The target is a DnaJ like chaperone protein from Gammaproteobacteria.

Target sequence: MDQLEAMLRGAYAGQAGGTSNYSTSQQIDDAYKVLGVSSEASDQEIKRAYRKLMSENHPDKLAGRGMPESMRDMAEERTREISHAYDVIKEARSKGH

Starting binder sequence: SLEELEAMGELALRVLRESGDSSVGTVERAAQIAIELARAKRRGASEEELRRLRSELERTFAQAARETSSRSFVEFFYQHAMRLIDRQ

All structures and binding outcomes described here are predicted by a model; none has been measured.

## Trial 1: R14H/F76D

The binder's R14 grazes target L62, while its F76 rests against target D73, M74 and E77. With R14H/F76D, predicted affinity decreases sharply, and the model finds no reliable pose. An aspartate between two acidic target residues is probably repelled, although the histidine may contribute too.

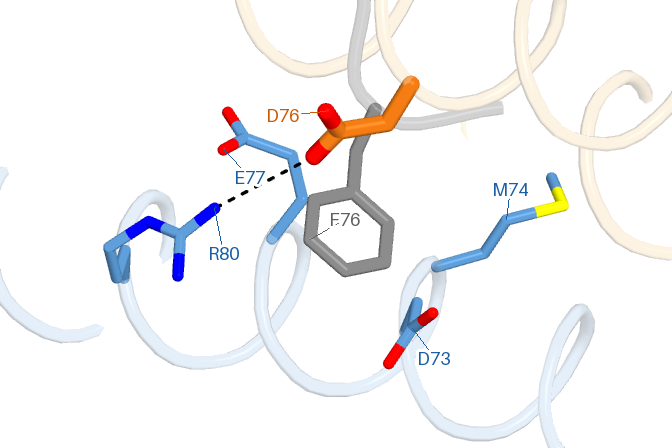
F76D beside target D73, M74, E77 and R80, with the old side chain gray, the new one orange and target residues blue. Here and below, any dashes link polar atoms that lie close in one sampled model; the discussion ignores those that don't recur across predictions.

## Trial 2: A65Y/Q79A

The starting binder remains the working design. Its A65 has no consistent partner, and its Q79 only brushes target M1. A65Y/Q79A ranks far worse and cannot be placed with confidence. The old contacts explain little, though a tyrosine ring may need more room than the alanine site offers.

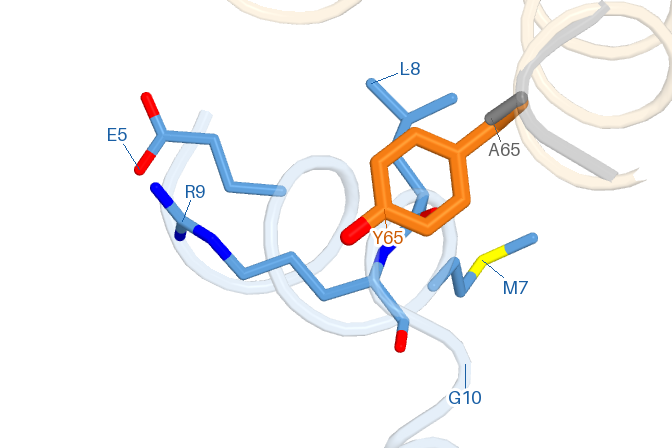
A65Y, overlaid on the earlier pose, near target M7, L8 and R9.

## Trial 3: S72K/Q79H

S72K replaces a binder serine that hydrogen-bonds to target E77 and E81, and Q79H replaces the glutamine near target M1. The modelled interface deteriorates greatly. Binder K72 lies against target Y12 instead of pairing with the glutamates, and H79 finds no steady partner. Binder Y78 gains target L8, but binder F73 loses its backbone hydrogen bond to target E81. This acidic site seems to suit a short hydroxyl better than a long, positive side chain.

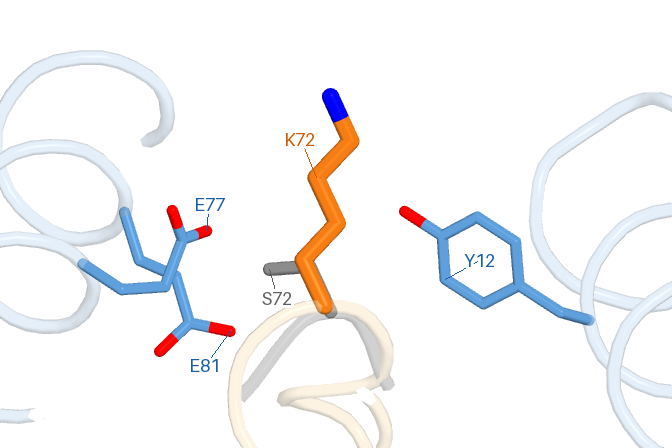
S72K with target Y12, E77 and E81.

## Trial 4: S69N/F77L

Binder S69 sits in a loop against target D30 and K33, and binder F77, in helix 4, contacts target M74. By the model, S69N/F77L is far less likely to bind, and no dependable pose emerges. Leucine may cover the methionine less well than a ring does, or asparagine may disturb the loop.

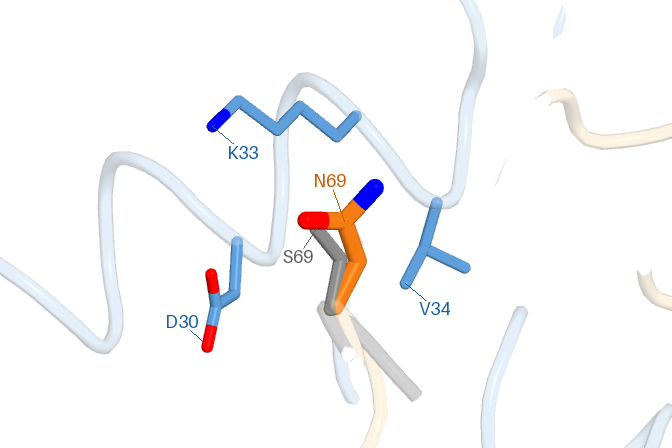
S69N, overlaid on the earlier pose, near target D30, K33 and V34.

## Trial 5: E75Y/F76Y

These edits are neighbors on binder helix 4, where E75 lies near the like-charged target E5 and F76 meets target D73, M74 and E77. Predicted affinity decreases steeply, leaving the pose uncertain. Any relief from removing the repulsion is apparently outweighed, perhaps because two adjacent tyrosines crowd the interface.

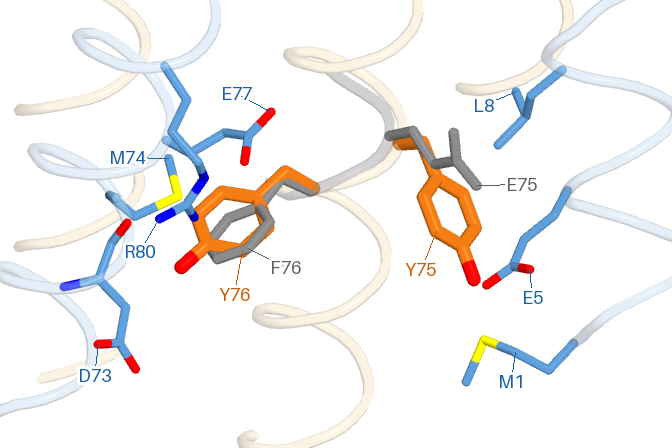
E75Y/F76Y, overlaid on the earlier pose, near target E5, L8, D73, M74 and E77.

## Trial 6: E4M/F76L

Binder E4, in helix 1, touches target P68 and hydrogen-bonds to target S70. E4M is combined with F76L at the site facing target D73, M74 and E77. The variant ranks worse. Binder M4 touches target P68 and M71 without the hydrogen bond, and L76 keeps all three neighbors. Binder H80 gains a bond to target D73, but binder S72 loses both bonds to the target glutamates, a plausible source of the decline.

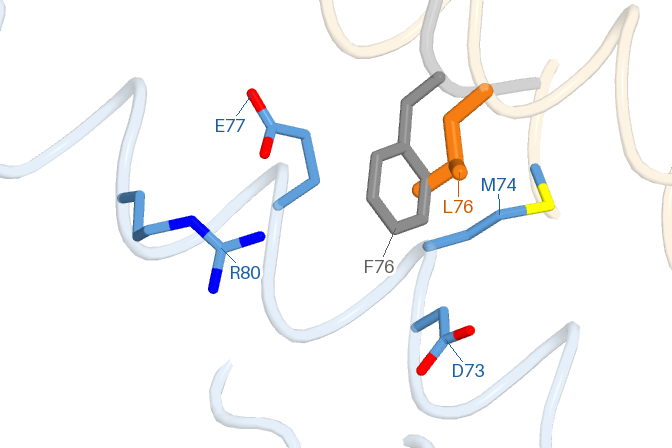
F76L against target D73, M74 and E77.

## Trial 7: L11K/Y78F

The binder's L11 nestles against target L62 and M71, and its Y78 against target L4. After L11K/Y78F, the modelled interface deteriorates severely, with no convincing pose. Burying a charge among hydrophobic side chains is costly, so lysine is the likelier cause, although loss of the tyrosine hydroxyl is not tested separately.

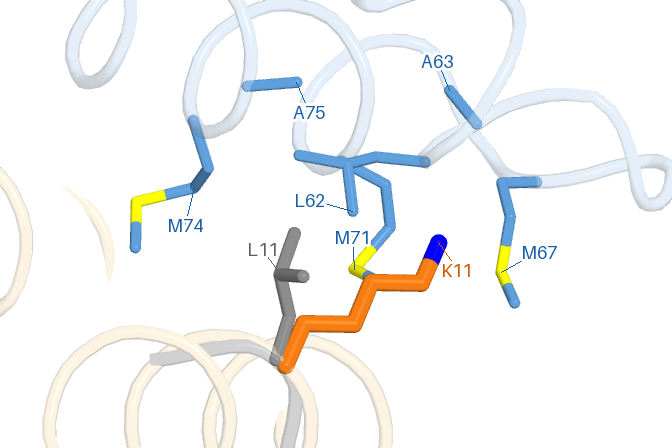
L11K, overlaid on the earlier pose, near target L62, M71 and M74.

## Trial 8: V15T/S69A

V15T makes a binder residue lying against target R78 more polar, while S69A removes the hydroxyl beside target D30 and K33. Predicted affinity decreases. Both new residues keep the old partners, but binder S72 loses its bond to target E81, binder F76 leaves target M74, and binder R71 shifts from target Y22 to Y12. Small edits may thus act by reseating the nearby helix 4.

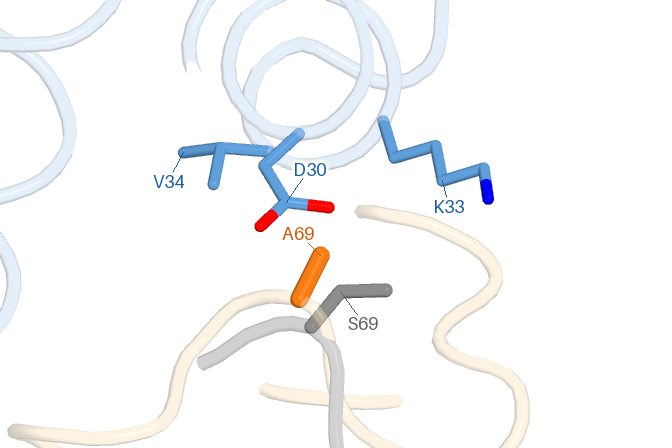
S69A beside target D30, K33 and V34.

## Trial 9: E18Q/F76N

Binder E18, in helix 1, has no steady target contact, whereas binder F76 lies on target D73, M74 and E77. E18Q/F76N ranks far better and becomes the working design. Binder Q18 contacts target L53 and hydrogen-bonds to N57 and R78. Binder N76 hydrogen-bonds to target D73 while still touching M74 and E77. Binder L11, A62 and Y78 also gain target M74, M7 and L8, respectively.

Neutral amides can donate hydrogen bonds without bringing negative charge near target E56 or D73. That probably suits both sites, but the credit cannot be divided between the edits.

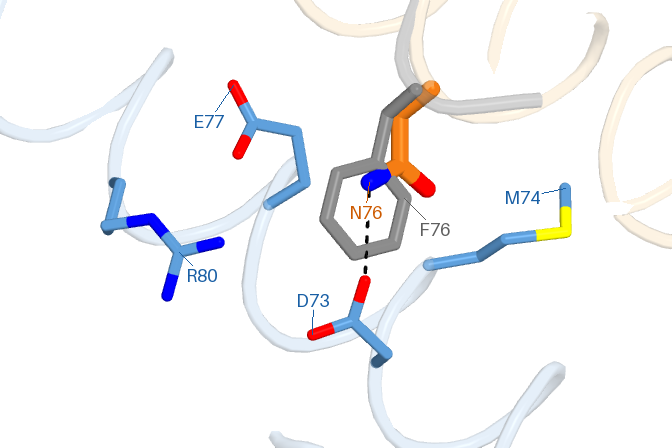
F76N with target D73, M74 and E77.

## Trial 10: S69A/R71P

In the new working design, binder S69 hydrogen-bonds to target D30 and touches K33. Binder R71 bonds to the backbone of target A11 and leans on Y22. With S69A/R71P, the model considers binding less likely. Binder A69 keeps only target K33, P71 merely skims target L8 and E81, and binder S72 loses its bond to E81. Proline lacks arginine's reach and hydrogen-bond donors, which may account for part of the loss.

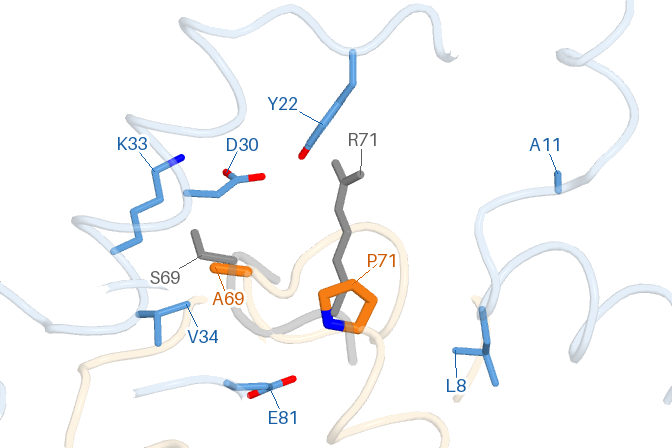
S69A/R71P among target A11, Y22, D30, K33 and E81.

## Trial 11: Q18K/Q79D

The binder's Q18 engages target L53, N57 and R78, while its Q79 hardly reaches target R9. The modelled interface deteriorates with Q18K/Q79D. Binder K18 forms a salt bridge with target E56 but gives up the glutamine's contacts. Binder D79 sits near the like-charged target E5, and binder Y78 loses target L8. One salt bridge apparently does not repay these costs.

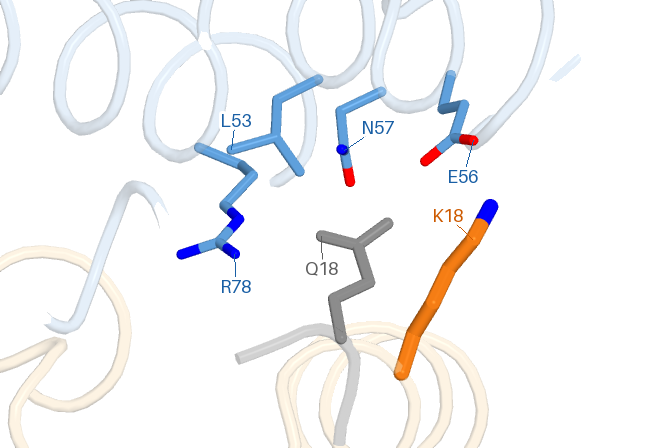
Q18K near target L53, E56, N57 and R78.

## Trial 12: R14V/E58H

Binder R14 lightly touches target L62, and binder E58, in helix 3, rests on target L4. R14V/E58H ranks worse. Binder V14 has no regular partner, H58 stays on target L4, and binder F61 joins it there. These modest contact changes do not explain the result.

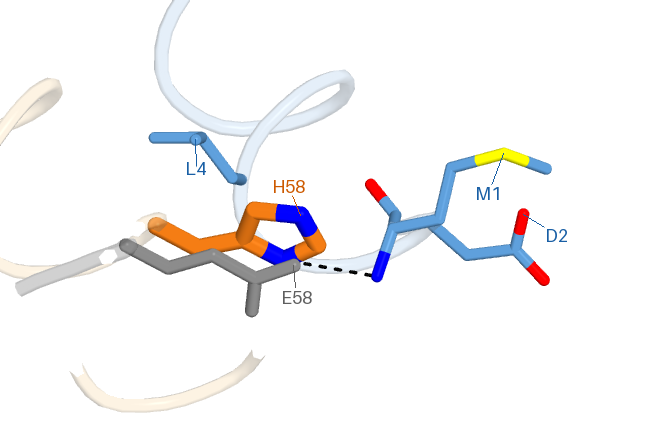
E58H near target M1, D2 and L4.

## Trial 13: E58L/R71V

Hydrophobic residues replace binder E58, which contacts target L4, and binder R71, which contacts target A11 and Y22. Predicted affinity decreases greatly. Binder L58 spreads over target Q3, L4 and M7, but V71 makes only glancing contacts, and binder S72 loses its bonds to target E77 and E81. As in trial 10, removing the arginine accompanies disruption at the next residue, suggesting that it helps position the start of helix 4.

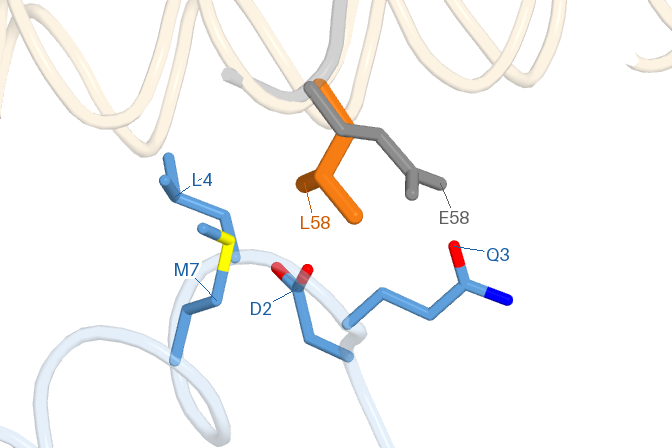
E58L against target Q3, L4 and M7.

## Trial 14: F73L/F77M

Both edited phenylalanines on binder helix 4 contact target M74, and F73 also lies along target R78. The F73L/F77M variant is much less likely to bind, by the model, and has no trustworthy pose. The replacements are still hydrophobic, so the size and flat shape of one or both rings probably matter.

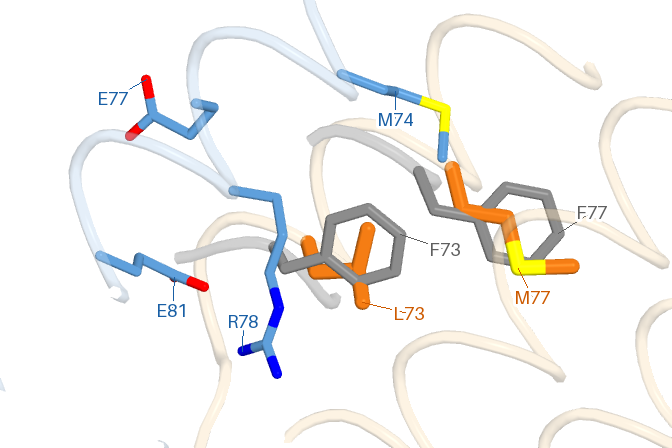
F73L/F77M near target M74, E77, R78 and E81.

## Trial 15: S19T/S69P

Binder S19 touches target V34, and binder S69 contacts target K33 and hydrogen-bonds to D30. The modelled interface improves with S19T/S69P, and both edits enter the working design. Binder T19 now meets target G36 and L53, while P69 covers target D30, K33 and V34. Binder F61 gains target L4, though binder M8 loses target M71.

The serine's hydrogen bond is evidently dispensable here. Proline may stiffen the loop and fill space in a way that alanine and asparagine do not, although threonine's extra methyl group could also supply the gain.

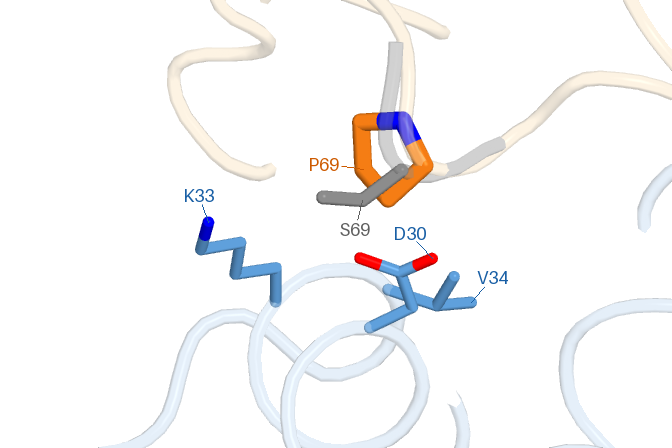
S69P against target D30, K33 and V34.

## Trial 16: E4I/A7V

Early in binder helix 1, E4 contacts target P68 and hydrogen-bonds to target S70, while A7 touches target M71. E4I/A7V leaves predicted affinity essentially unchanged and is not kept. Binder I4 and V7 still meet target P68 and M71, but the bond to S70 disappears, as does one from binder E58 to the backbone of target M1. This edge of the interface seems tolerant, unless gains and losses cancel.

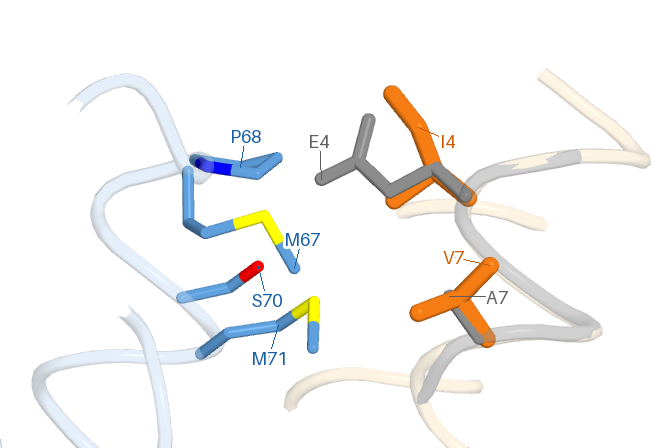
E4I/A7V beside target P68, S70 and M71.

## Trial 17: A62D/Q79L

The binder's A62 rests on target M7, and its Q79 now lacks a steady partner. A62D/Q79L ranks about the same, so the working design stays. Binder D62 scarcely touches the methionine, and L79 remains unengaged. Binder F61 loses target L4, but binder V15 and S72 add packing on target L62 and E81, perhaps compensating.

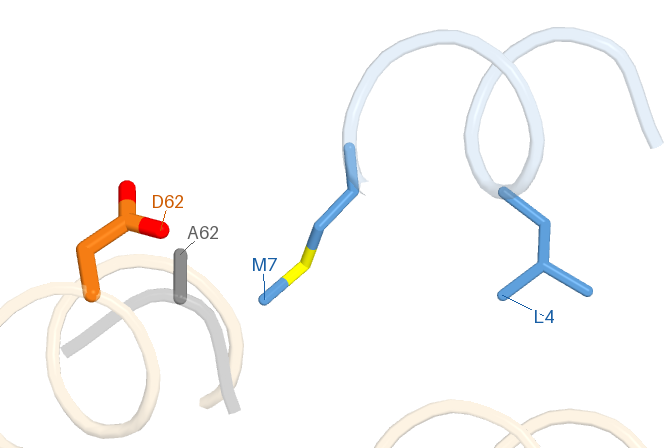
A62D near target L4 and M7.

## Trial 18: A12H/E75D

A12H enlarges a binder residue that just reaches target M74, and E75D shortens one lying on target L8. Predicted affinity decreases. Binder H12 makes fuller contact with M74, and D75 keeps L8. However, binder E4 and E58 lose their hydrogen bonds to target S70 and M1, and binder F61 leaves target L4. Similar losses were tolerated in the previous two trials, so the contacts give no clear explanation.

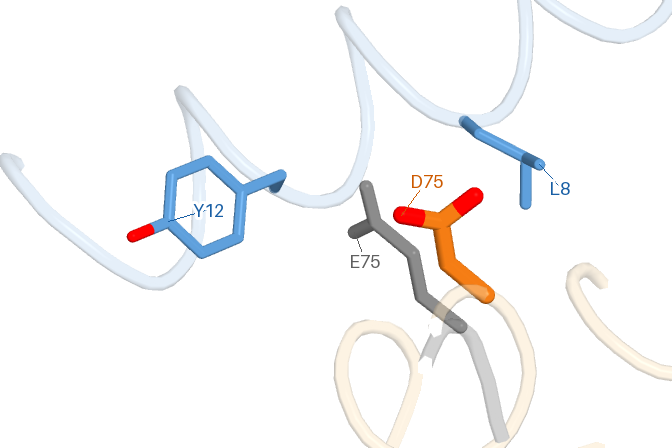
E75D near target L8 and Y12.

## Trial 19: Q18Y/R71F

Binder Q18 contacts target L53 and hydrogen-bonds to N57. Binder R71 now forms a salt bridge with target D30 and a backbone hydrogen bond with Y12. With Q18Y/R71F, the modelled interface deteriorates drastically, and the pose is unresolved. Phenylalanine cannot make the salt bridge, and tyrosine may fit poorly in the glutamine's place.

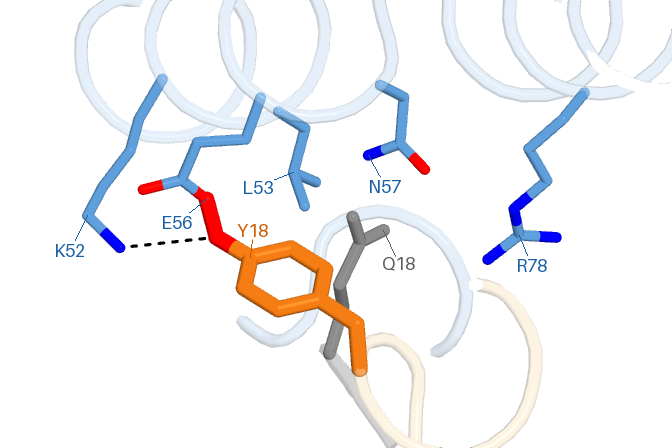
Q18Y near target L53, E56, N57 and R78.

## The resulting design

The best design, from trial 15, carries E18Q/S19T/S69P/F76N. It ranks far better than the start, and its interface is predicted with confidence.

Final binder sequence: SLEELEAMGELALRVLRQTGDSSVGTVERAAQIAIELARAKRRGASEEELRRLRSELERTFAQAARETPSRSFVENFYQHAMRLIDRQ

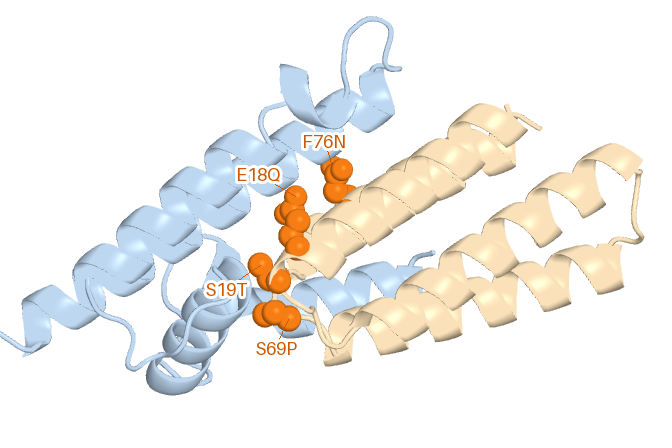
The final complex, with the target pale blue, the binder pale orange and side chains that differ from the start as orange spheres.

The predictions favor a hydrophobic center, with binder M8, L11, F73 and F77 around target M74, and L11 also reaching target L62 and M71. A second patch sets binder F61, A62, A65 and Y78 against target L4, M7 and L8.

Around these patches, the model prefers precisely sized polar groups on the binder: serine at 72 for target E77 and E81, asparagine at 76 for target D73, glutamine at 18 for target N57, and arginine at 71 for target D30. Threonine at 19 and proline at 69 add compact packing. Binder positions 4, 7, 62 and 79 show some tolerance.

Because edits come in pairs, individual preferences remain inferences. The predictions argue against charge at binder position 11, an acid at 76, lysine at 18 or 72, bulky rings at 18 or 65, and removal of R71 or the central phenylalanines. They favor keeping the hydrogen bonds of binder S72 intact, since every modelled pose that loses one ranks worse, even when it gains contacts elsewhere.